# Side-chain swaps in a nanobody against a MAP3K7-like kinase

The target was mitogen-activated protein kinase kinase kinase 7-like isoform X3, from the nasuta subgroup.

Target sequence: MLFEFADCGSLYSFLHESNIKITLDGKLNWMSQIAKGMEYLHDQKKVHRDLKSKNLLLCNNYRTVKICDFGTIKELTTVNTEEIGTYIYMAPEICNEGGRYTERCDVFSFGIVFWEVMSGKKPFYDSQPMAPIALQKKISDEGKRPNIDDIDKLKKFEYLYYTKLLIQKCWDNEPLNRPTMKILATILGIHDINFINYPNLLFEIDRLRNICKEDFKFPN

Starting nanobody, numbered sequentially along the chain: EVQLVESGGGVVQPGGSLRLSCAASGSMDSFIAMYWYRQAAGIERELIATIIIDDWKLYVDSVKGRFTISRDNSENTMYLQMNSLRAEDTGLYYCAAHEKRGDRLLGYWGQGTLVTVSS

The predicted pose of the binder on its target:
Amino acid sequence: MLFEFADCGSLYSFLHESNIKITLDGKLNWMSQIAKGMEYLHDQKKVHRDLKSKNLLLCNNYRTVKICDFGTIKELTTVNTEEIGTYIYMAPEICNEGGRYTERCDVFSFGIVFWEVMSGKKPFYDSQPMAPIALQKKISDEGKRPNIDDIDKLKKFEYLYYTKLLIQKCWDNEPLNRPTMKILATILGIHDINFINYPNLLFEIDRLRNICKEDFKFPN
Amino acid sequence: EVQLVESGGGVVQPGGSLRLSCAASGSMDSFIAMYWYRQAAGIERELIATIIIDDWKLYVDSVKGRFTISRDNSENTMYLQMNSLRAEDTGLYYCAAHEKRGDRLLGYWGQGTLVTVSS
């Protein structure tokens, strides 16, 4: 069986470990692809259980996002840095005794990823250091969320307020208030269609690479 | 191709109610999203209510709990029920829609209907 080659690393690495820039429309296109992939998974009556930026792989010169680790059932391991990261995407109802994992838990995780992509920041980067369980308790019991105003750097974006509302609905404490992945794919598919029909902003990364090559012409 | 026509605007006292209608000249069966916008004098249109597909709804905070968006595909009409109206609700109300036909996305705007909330 051949594995698809992910030639651009993870979304996590792009956002937090690289200096590569992506346009707003590129970010929205990534979210549209993720939403469509999650819609497909939920239509098959499956849940992901571990949606996070480290499980989203970039390929095709950053144009394509692939969701990995489908349906893997992994018990949480004891304390480490990766365990801390996993908790920040986890829906509050899963941490409660007897909580069932549903599609709406994946939507919560999608909301965290959505914020992460739009802000370019790590979720809860501004929190005091604390044990992973303490952070998860603040998320589940006190309603702690990433700071929605961190995406205000996108002030020129005419749908910024609407995008903030959408992100907040994804991470609503009540699972049934969260939109389905079908709704998210529909909304974000509207943006994807508009991107395709307007100047090639999906090629921003490739265009910048070509501009850099032109700017550093070697005299031959 | 499809035209949207708003109706139901008028003058109403604070605390009153109005129901706006947005009639489509053709089938709404392939409409994937419909919207209400509001434009007060001297400012840009603001999106105030959205309905996605048939039943998922999103409202801005200023109208949440007071306004209800709905659609009736058998009548090719979308509605905005506006209750507990306030002076700041005065403005032109526009309906809009996105229709997806295969890979094409089509957008439509109505002409607007005036709502005046005054004593």

All structures and binding effects described here were predicted by computation, and none was measured in the laboratory.

1. The first mutant combined T50Y and W56M in CDR2, and predicted affinity fell sharply. W56 had lain against target L166, K169, P179, I183 and I187, while T50 only grazed target Y162. The mutant could not be placed reliably. Losing the broad indole from a mostly hydrophobic patch was a plausible cause, though a bulky tyrosine at 50 may also have interfered.

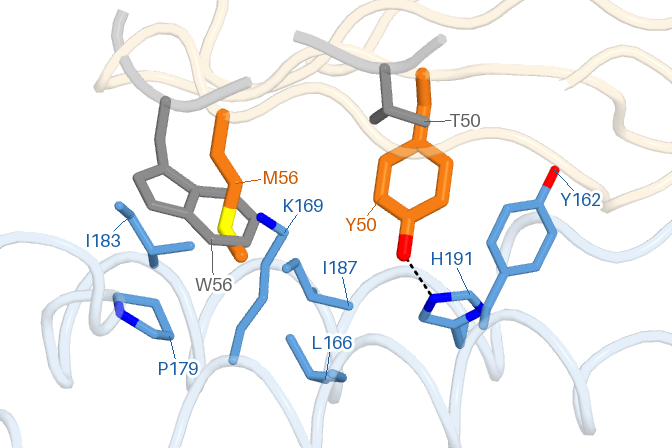
W56M and T50Y, with old side chains in gray, new ones in orange, and target residues, including Y162, L166, I183 and I187, in blue. Each close-up shows one of several predicted models, with close polar atoms joined by dashes; a bond that most other predictions lack is treated as absent in the text.

2. The CDR3 swap K100W was predicted to weaken binding greatly relative to the start. K100 had made no steady contact with the target, yet tryptophan there left no dependable bound arrangement. The contacts did not explain the loss.

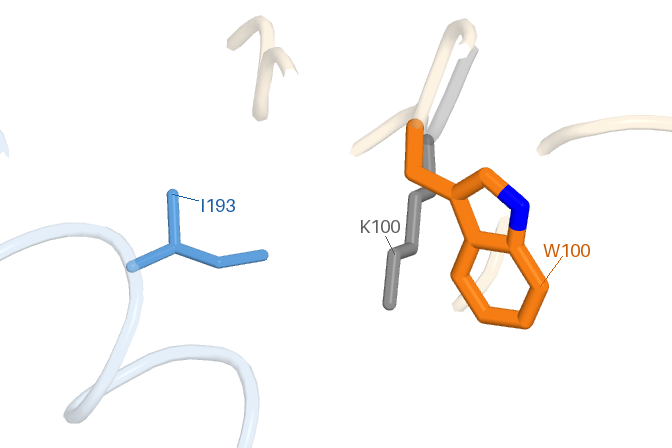
K100W overlaid on the earlier pose, with target I193.

3. Pairing I52P in CDR2 with L105V in CDR3 was predicted to be severely damaging. I52 had touched target I183, T186 and I187, and L105 had reached target I190 and I193. The mutant's position was uncertain. Proline may have distorted CDR2, or valine may have been too short, but the effects were not separated.

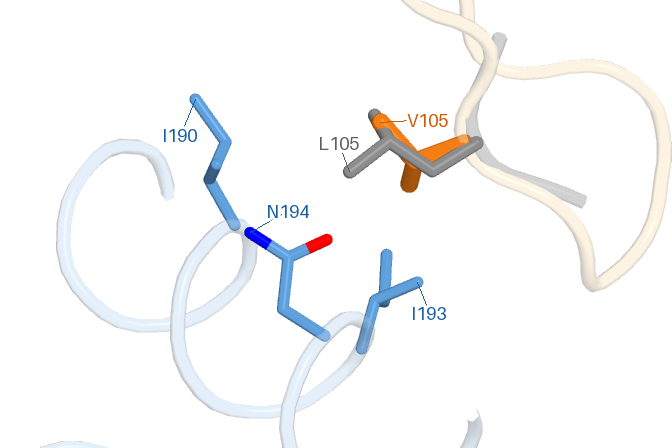
L105V overlaid on the earlier pose, with target I190, I193 and N194.

4. With I52V alone, predicted affinity rose, making this the best design so far. Valine kept target I183 and I187 but let go of T186. The nanobody shifted, and its L58 picked up target K169. Trimming a methyl group while keeping a branched hydrophobic side chain probably let CDR2 settle better against the target helix.

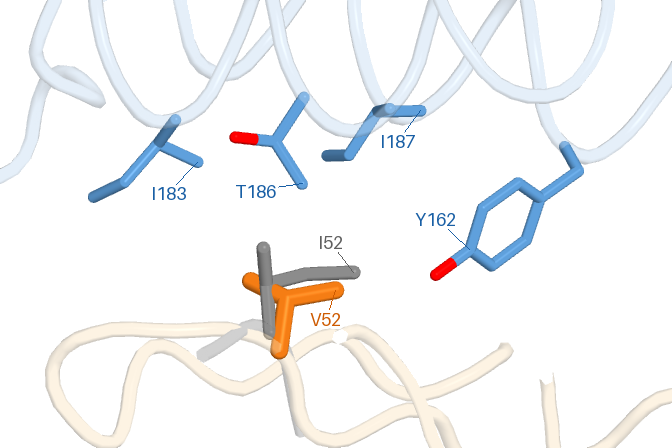
I52V with target Y162, I183, T186 and I187.

5. Adding D29A in CDR1 and L105I in CDR3 was predicted to strengthen binding, and both swaps were carried forward. Neither residue at 29 had a steady target contact. I105 kept target I193 but, in this model, gave up I190 as the nanobody shifted again. The gain could have come from the different branching at 105 or the charge removed at 29.

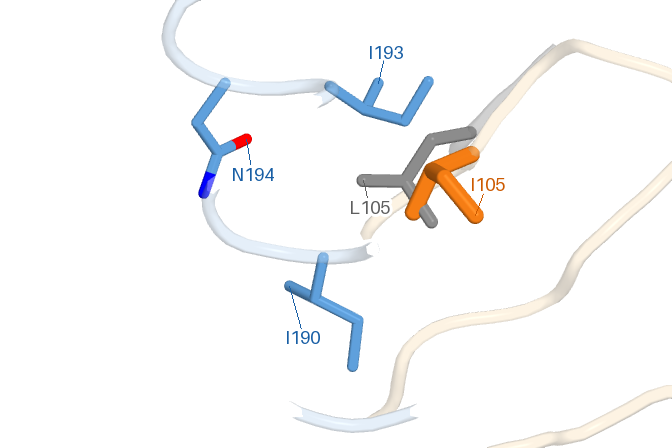
L105I with target I190, I193 and N194.

6. D54Y in CDR2 and H98M in CDR3 together lowered predicted affinity steeply. D54 had only brushed target K182, H98 had rested on target I190, and no trustworthy complex emerged after the swaps. Position 98 may need a ring, or tyrosine may have been a poor substitute for an acid near a lysine.

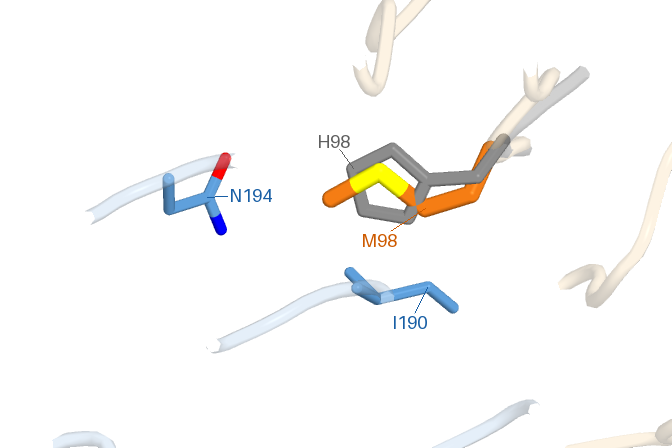
H98M overlaid on the earlier pose, with target I190 and N194.

7. D103I in CDR3 was predicted to be tolerated, with little change, and was not kept. Neither side chain engaged the target steadily. Elsewhere, nanobody Y37 met target E158 and nanobody T50 met target Y162, while a backbone hydrogen bond between nanobody D61 and target Y161 disappeared. These changes may have offset one another.

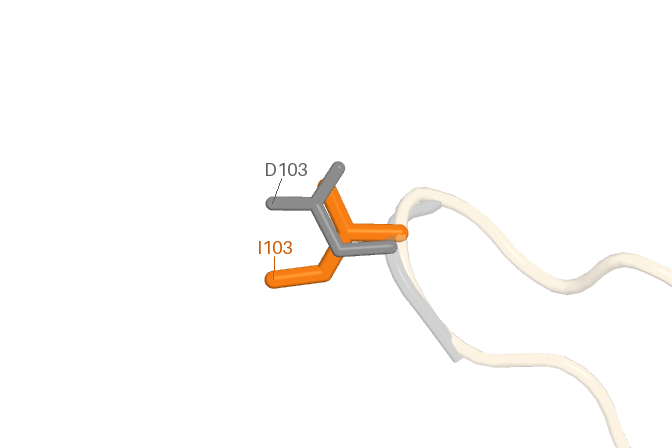
D103I, with no target residue near enough to draw.

8. G107A, also in CDR3, left predicted affinity about level, so the best design so far stayed the same. Neither glycine nor alanine made a lasting target contact, which suggested that the added methyl group had room but nothing to bind.

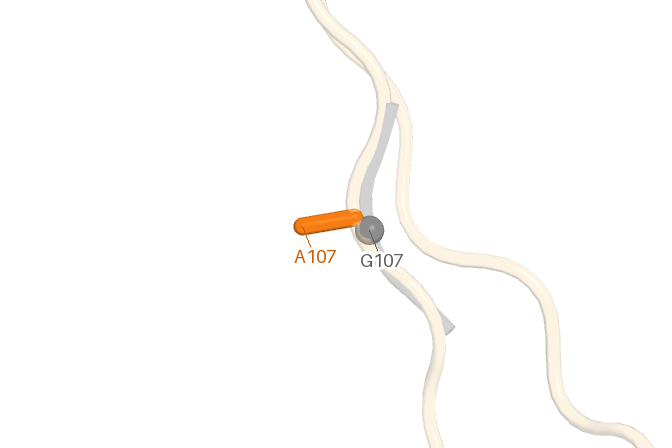
G107A, with no target residue within drawing range.

9. The mutant carrying I32W in CDR1 and T50S in CDR2 was predicted to bind far more weakly. I32 had sat against target T186 and I190, and T50 had lightly touched target Y162. No convincing placement was found for the mutant. Tryptophan may have been too large for the space against the helix, although serine's share of the loss was unknown.

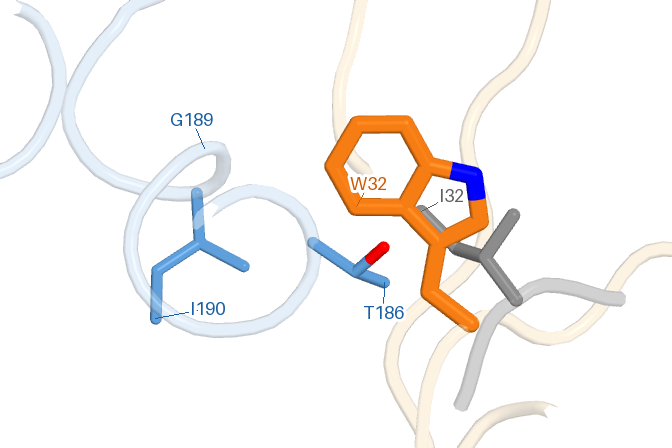
I32W with target T186, G189 and I190.

10. V52I restored the starting residue in CDR2, and predicted affinity fell. In the best design so far, valine touched target I187, whereas isoleucine reached T186 as well. The added contact brought no benefit. Valine had now been favored in two backgrounds, which suggested a tight space better suited to the smaller side chain.

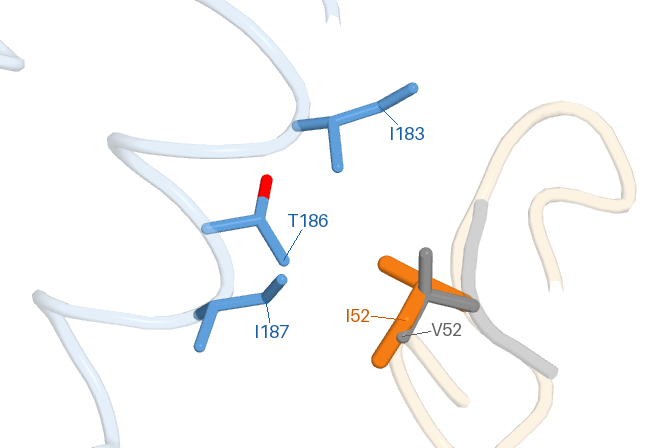
V52I with target I183, T186 and I187.

11. The neighboring CDR2 swaps I53G and D54E were predicted to weaken binding. I53 had covered target K182, I183 and T186, with D54 just reaching that lysine. Neither new residue held a steady contact, and the nanobody moved. Removing isoleucine's nonpolar surface seemed the likelier cause, but the longer acid may have contributed.

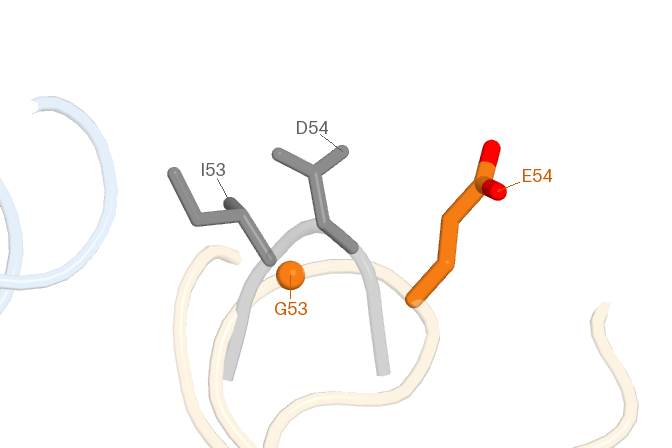
I53G and D54E, with the old nanobody overlaid on the new pose and no target residue close enough to draw.

12. Predicted affinity dropped heavily with L58W in CDR2. Leucine had nestled among target Y162, L165 and K169, and with tryptophan the nanobody had no well-defined position. The rigid indole was probably too big for a site that leucine already filled.

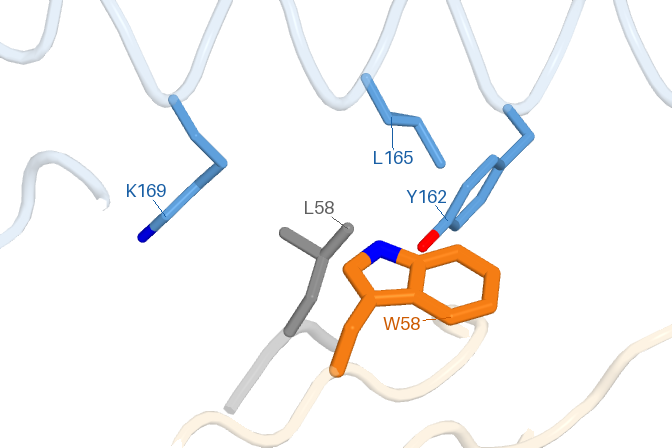
L58W with target Y162, L165 and K169.

13. Combining T50I with L58W was also predicted to be highly damaging. The swaps replaced a threonine at the edge of target Y162 and the leucine lying against target Y162, L165 and K169, and the binding geometry again became uncertain. L58W alone had been enough for a large loss, and isoleucine at 50 did not rescue it.

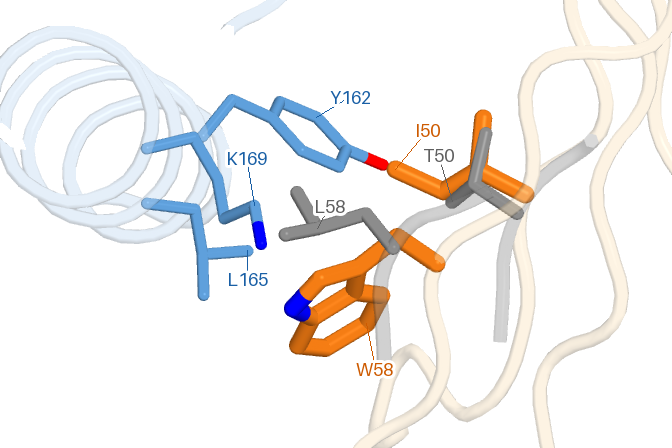
L58W and T50I with target Y162, L165 and K169.

14. H98Y in CDR3 was predicted to be advantageous and joined the best design so far. Tyrosine lay on target I190, as histidine had. The new contacts came from nanobody Y35, which now touched target I190 and H191 and hydrogen-bonded to the latter. Meanwhile, nanobody I53 lost target T186, and the backbone hydrogen bond between nanobody D61 and target Y161 went. The larger ring may have helped indirectly, by settling Y35 against the helix.

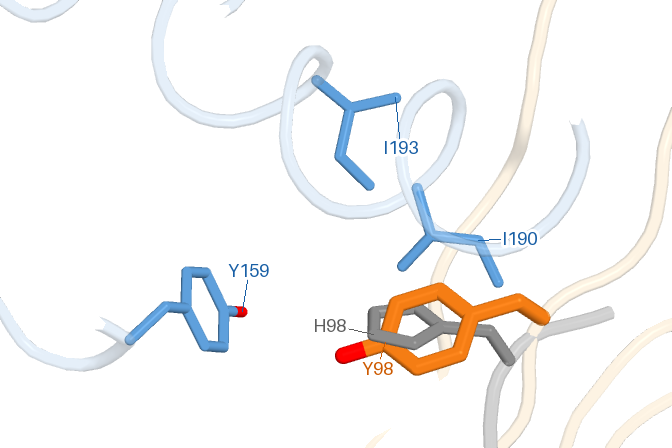
H98Y with target Y159, I190 and I193.

15. With I53R and L58G, both in CDR2, predicted affinity fell a long way. I53 had contacted target K182 and I183, and L58 had fitted among target Y162, L165, L166 and K169. The mutant could not be positioned with any certainty. Arginine may have been repelled by target K182, and glycine presumably left the leucine's site empty, so either could have been responsible.

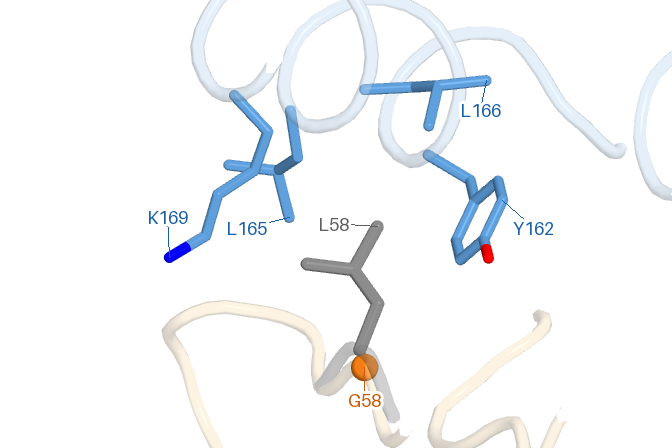
L58G overlaid on the earlier pose, with target Y162, L165, L166 and K169.

16. The single swap L58D was predicted to weaken binding severely. Aspartate kept target L165 and K169 and formed a salt bridge with the lysine, but it lost target Y162 and L166. Nanobody V52 gained target I183, while nanobody Y35 came away from target I190 and H191. The charge pair evidently could not make up for the lost hydrophobic packing.

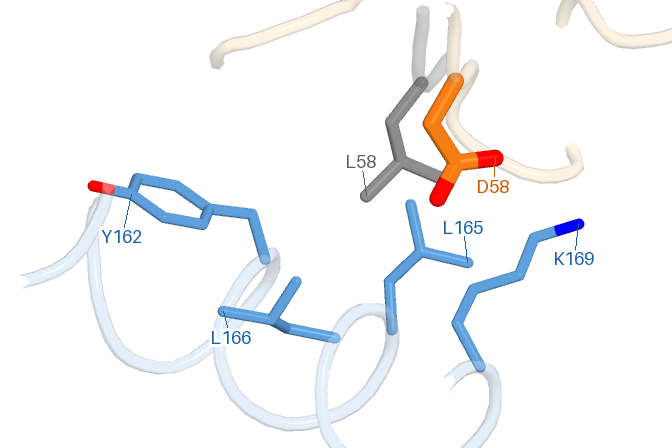
L58D with target Y162, L165, L166 and K169.

17. T50L in CDR2 lowered predicted affinity. In the best design so far, T50 both leaned on target Y162 and hydrogen-bonded to it, whereas leucine only skimmed target I187. Although nanobody V52 gained target I183, nanobody I32 lost target I190 and nanobody Y35 lost target H191. A compact side chain with a hydroxyl seemed to suit this spot better than a larger, purely nonpolar one.

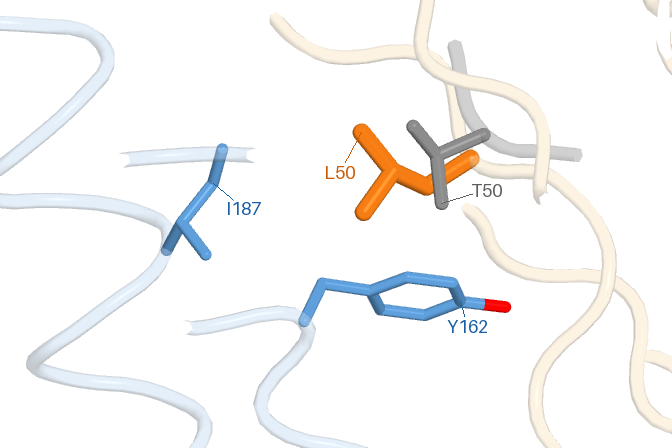
T50L with target Y162 and I187.

18. I32M in CDR1 was predicted to be strongly damaging. Isoleucine had pressed against target T186 and I190, but methionine kept only a glancing touch on T186. Nanobody Y35 lost target H191, and nanobody I53 lost target I183. New contacts did not compensate: nanobody E44 met target K156, and nanobody Y98 touched target G189 and hydrogen-bonded to the backbone of target T186. Isoleucine's compact, branched shape probably braced this region better than a flexible chain could.

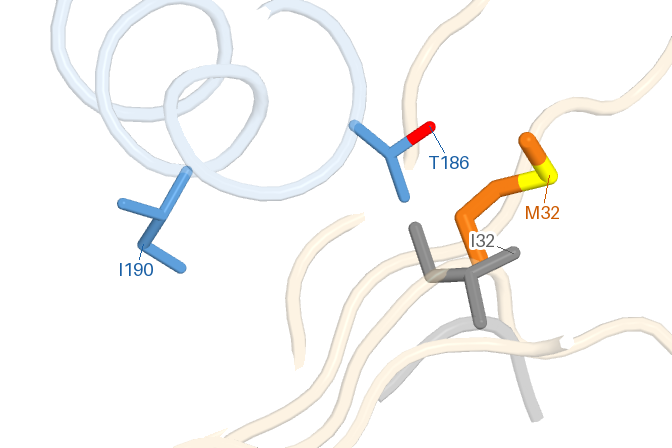
I32M with target T186 and I190.

The best design overall was mutant 14, carrying D29A, I52V, H98Y and L105I. Its predicted affinity was far above that of the start, and its interface was modelled with confidence.

Final nanobody: EVQLVESGGGVVQPGGSLRLSCAASGSMASFIAMYWYRQAAGIERELIATIVIDDWKLYVDSVKGRFTISRDNSENTMYLQMNSLRAEDTGLYYCAAYEKRGDRILGYWGQGTLVTVSS

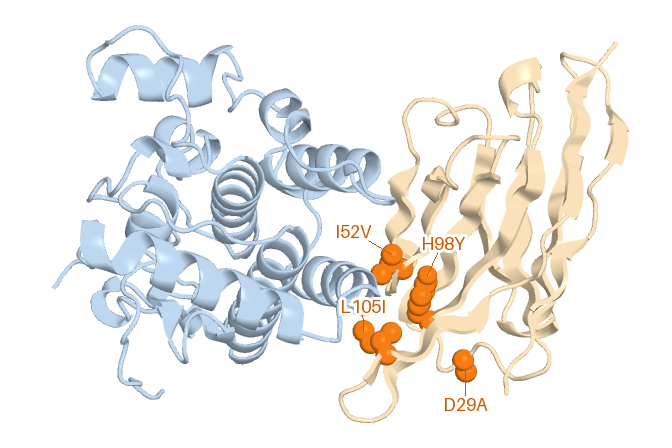
The final complex, with the target in pale blue, the nanobody in pale orange, and the side chains that differ from the start as orange spheres.

The predictions favored closely fitted hydrophobic side chains against two helical stretches of the target, Y161 to K169 and K182 to I193. In CDR2, that meant leucine at 58 against the first, a small valine at 52 and isoleucine at 53 against the second, and tryptophan at 56 spanning both. Around target I190, the preferred nanobody residues were a branched isoleucine at 32, an aromatic tyrosine at 98 and isoleucine at 105. The evidence for 53, 56 and 105 came only from contacts and paired swaps.

Polar contacts completed the modelled interface. Nanobody Y35, Y37, T50 and D61 hydrogen-bonded to target H191, Y159, Y162 and Y161, respectively, and nanobody R45 formed a salt bridge with target E158. The predictions argued against extra bulk at 50, 52 or 58, a longer side chain at 32, tryptophan at 100 despite the lack of a steady contact there, and trading the hydrophobic fit at 58 for a salt bridge.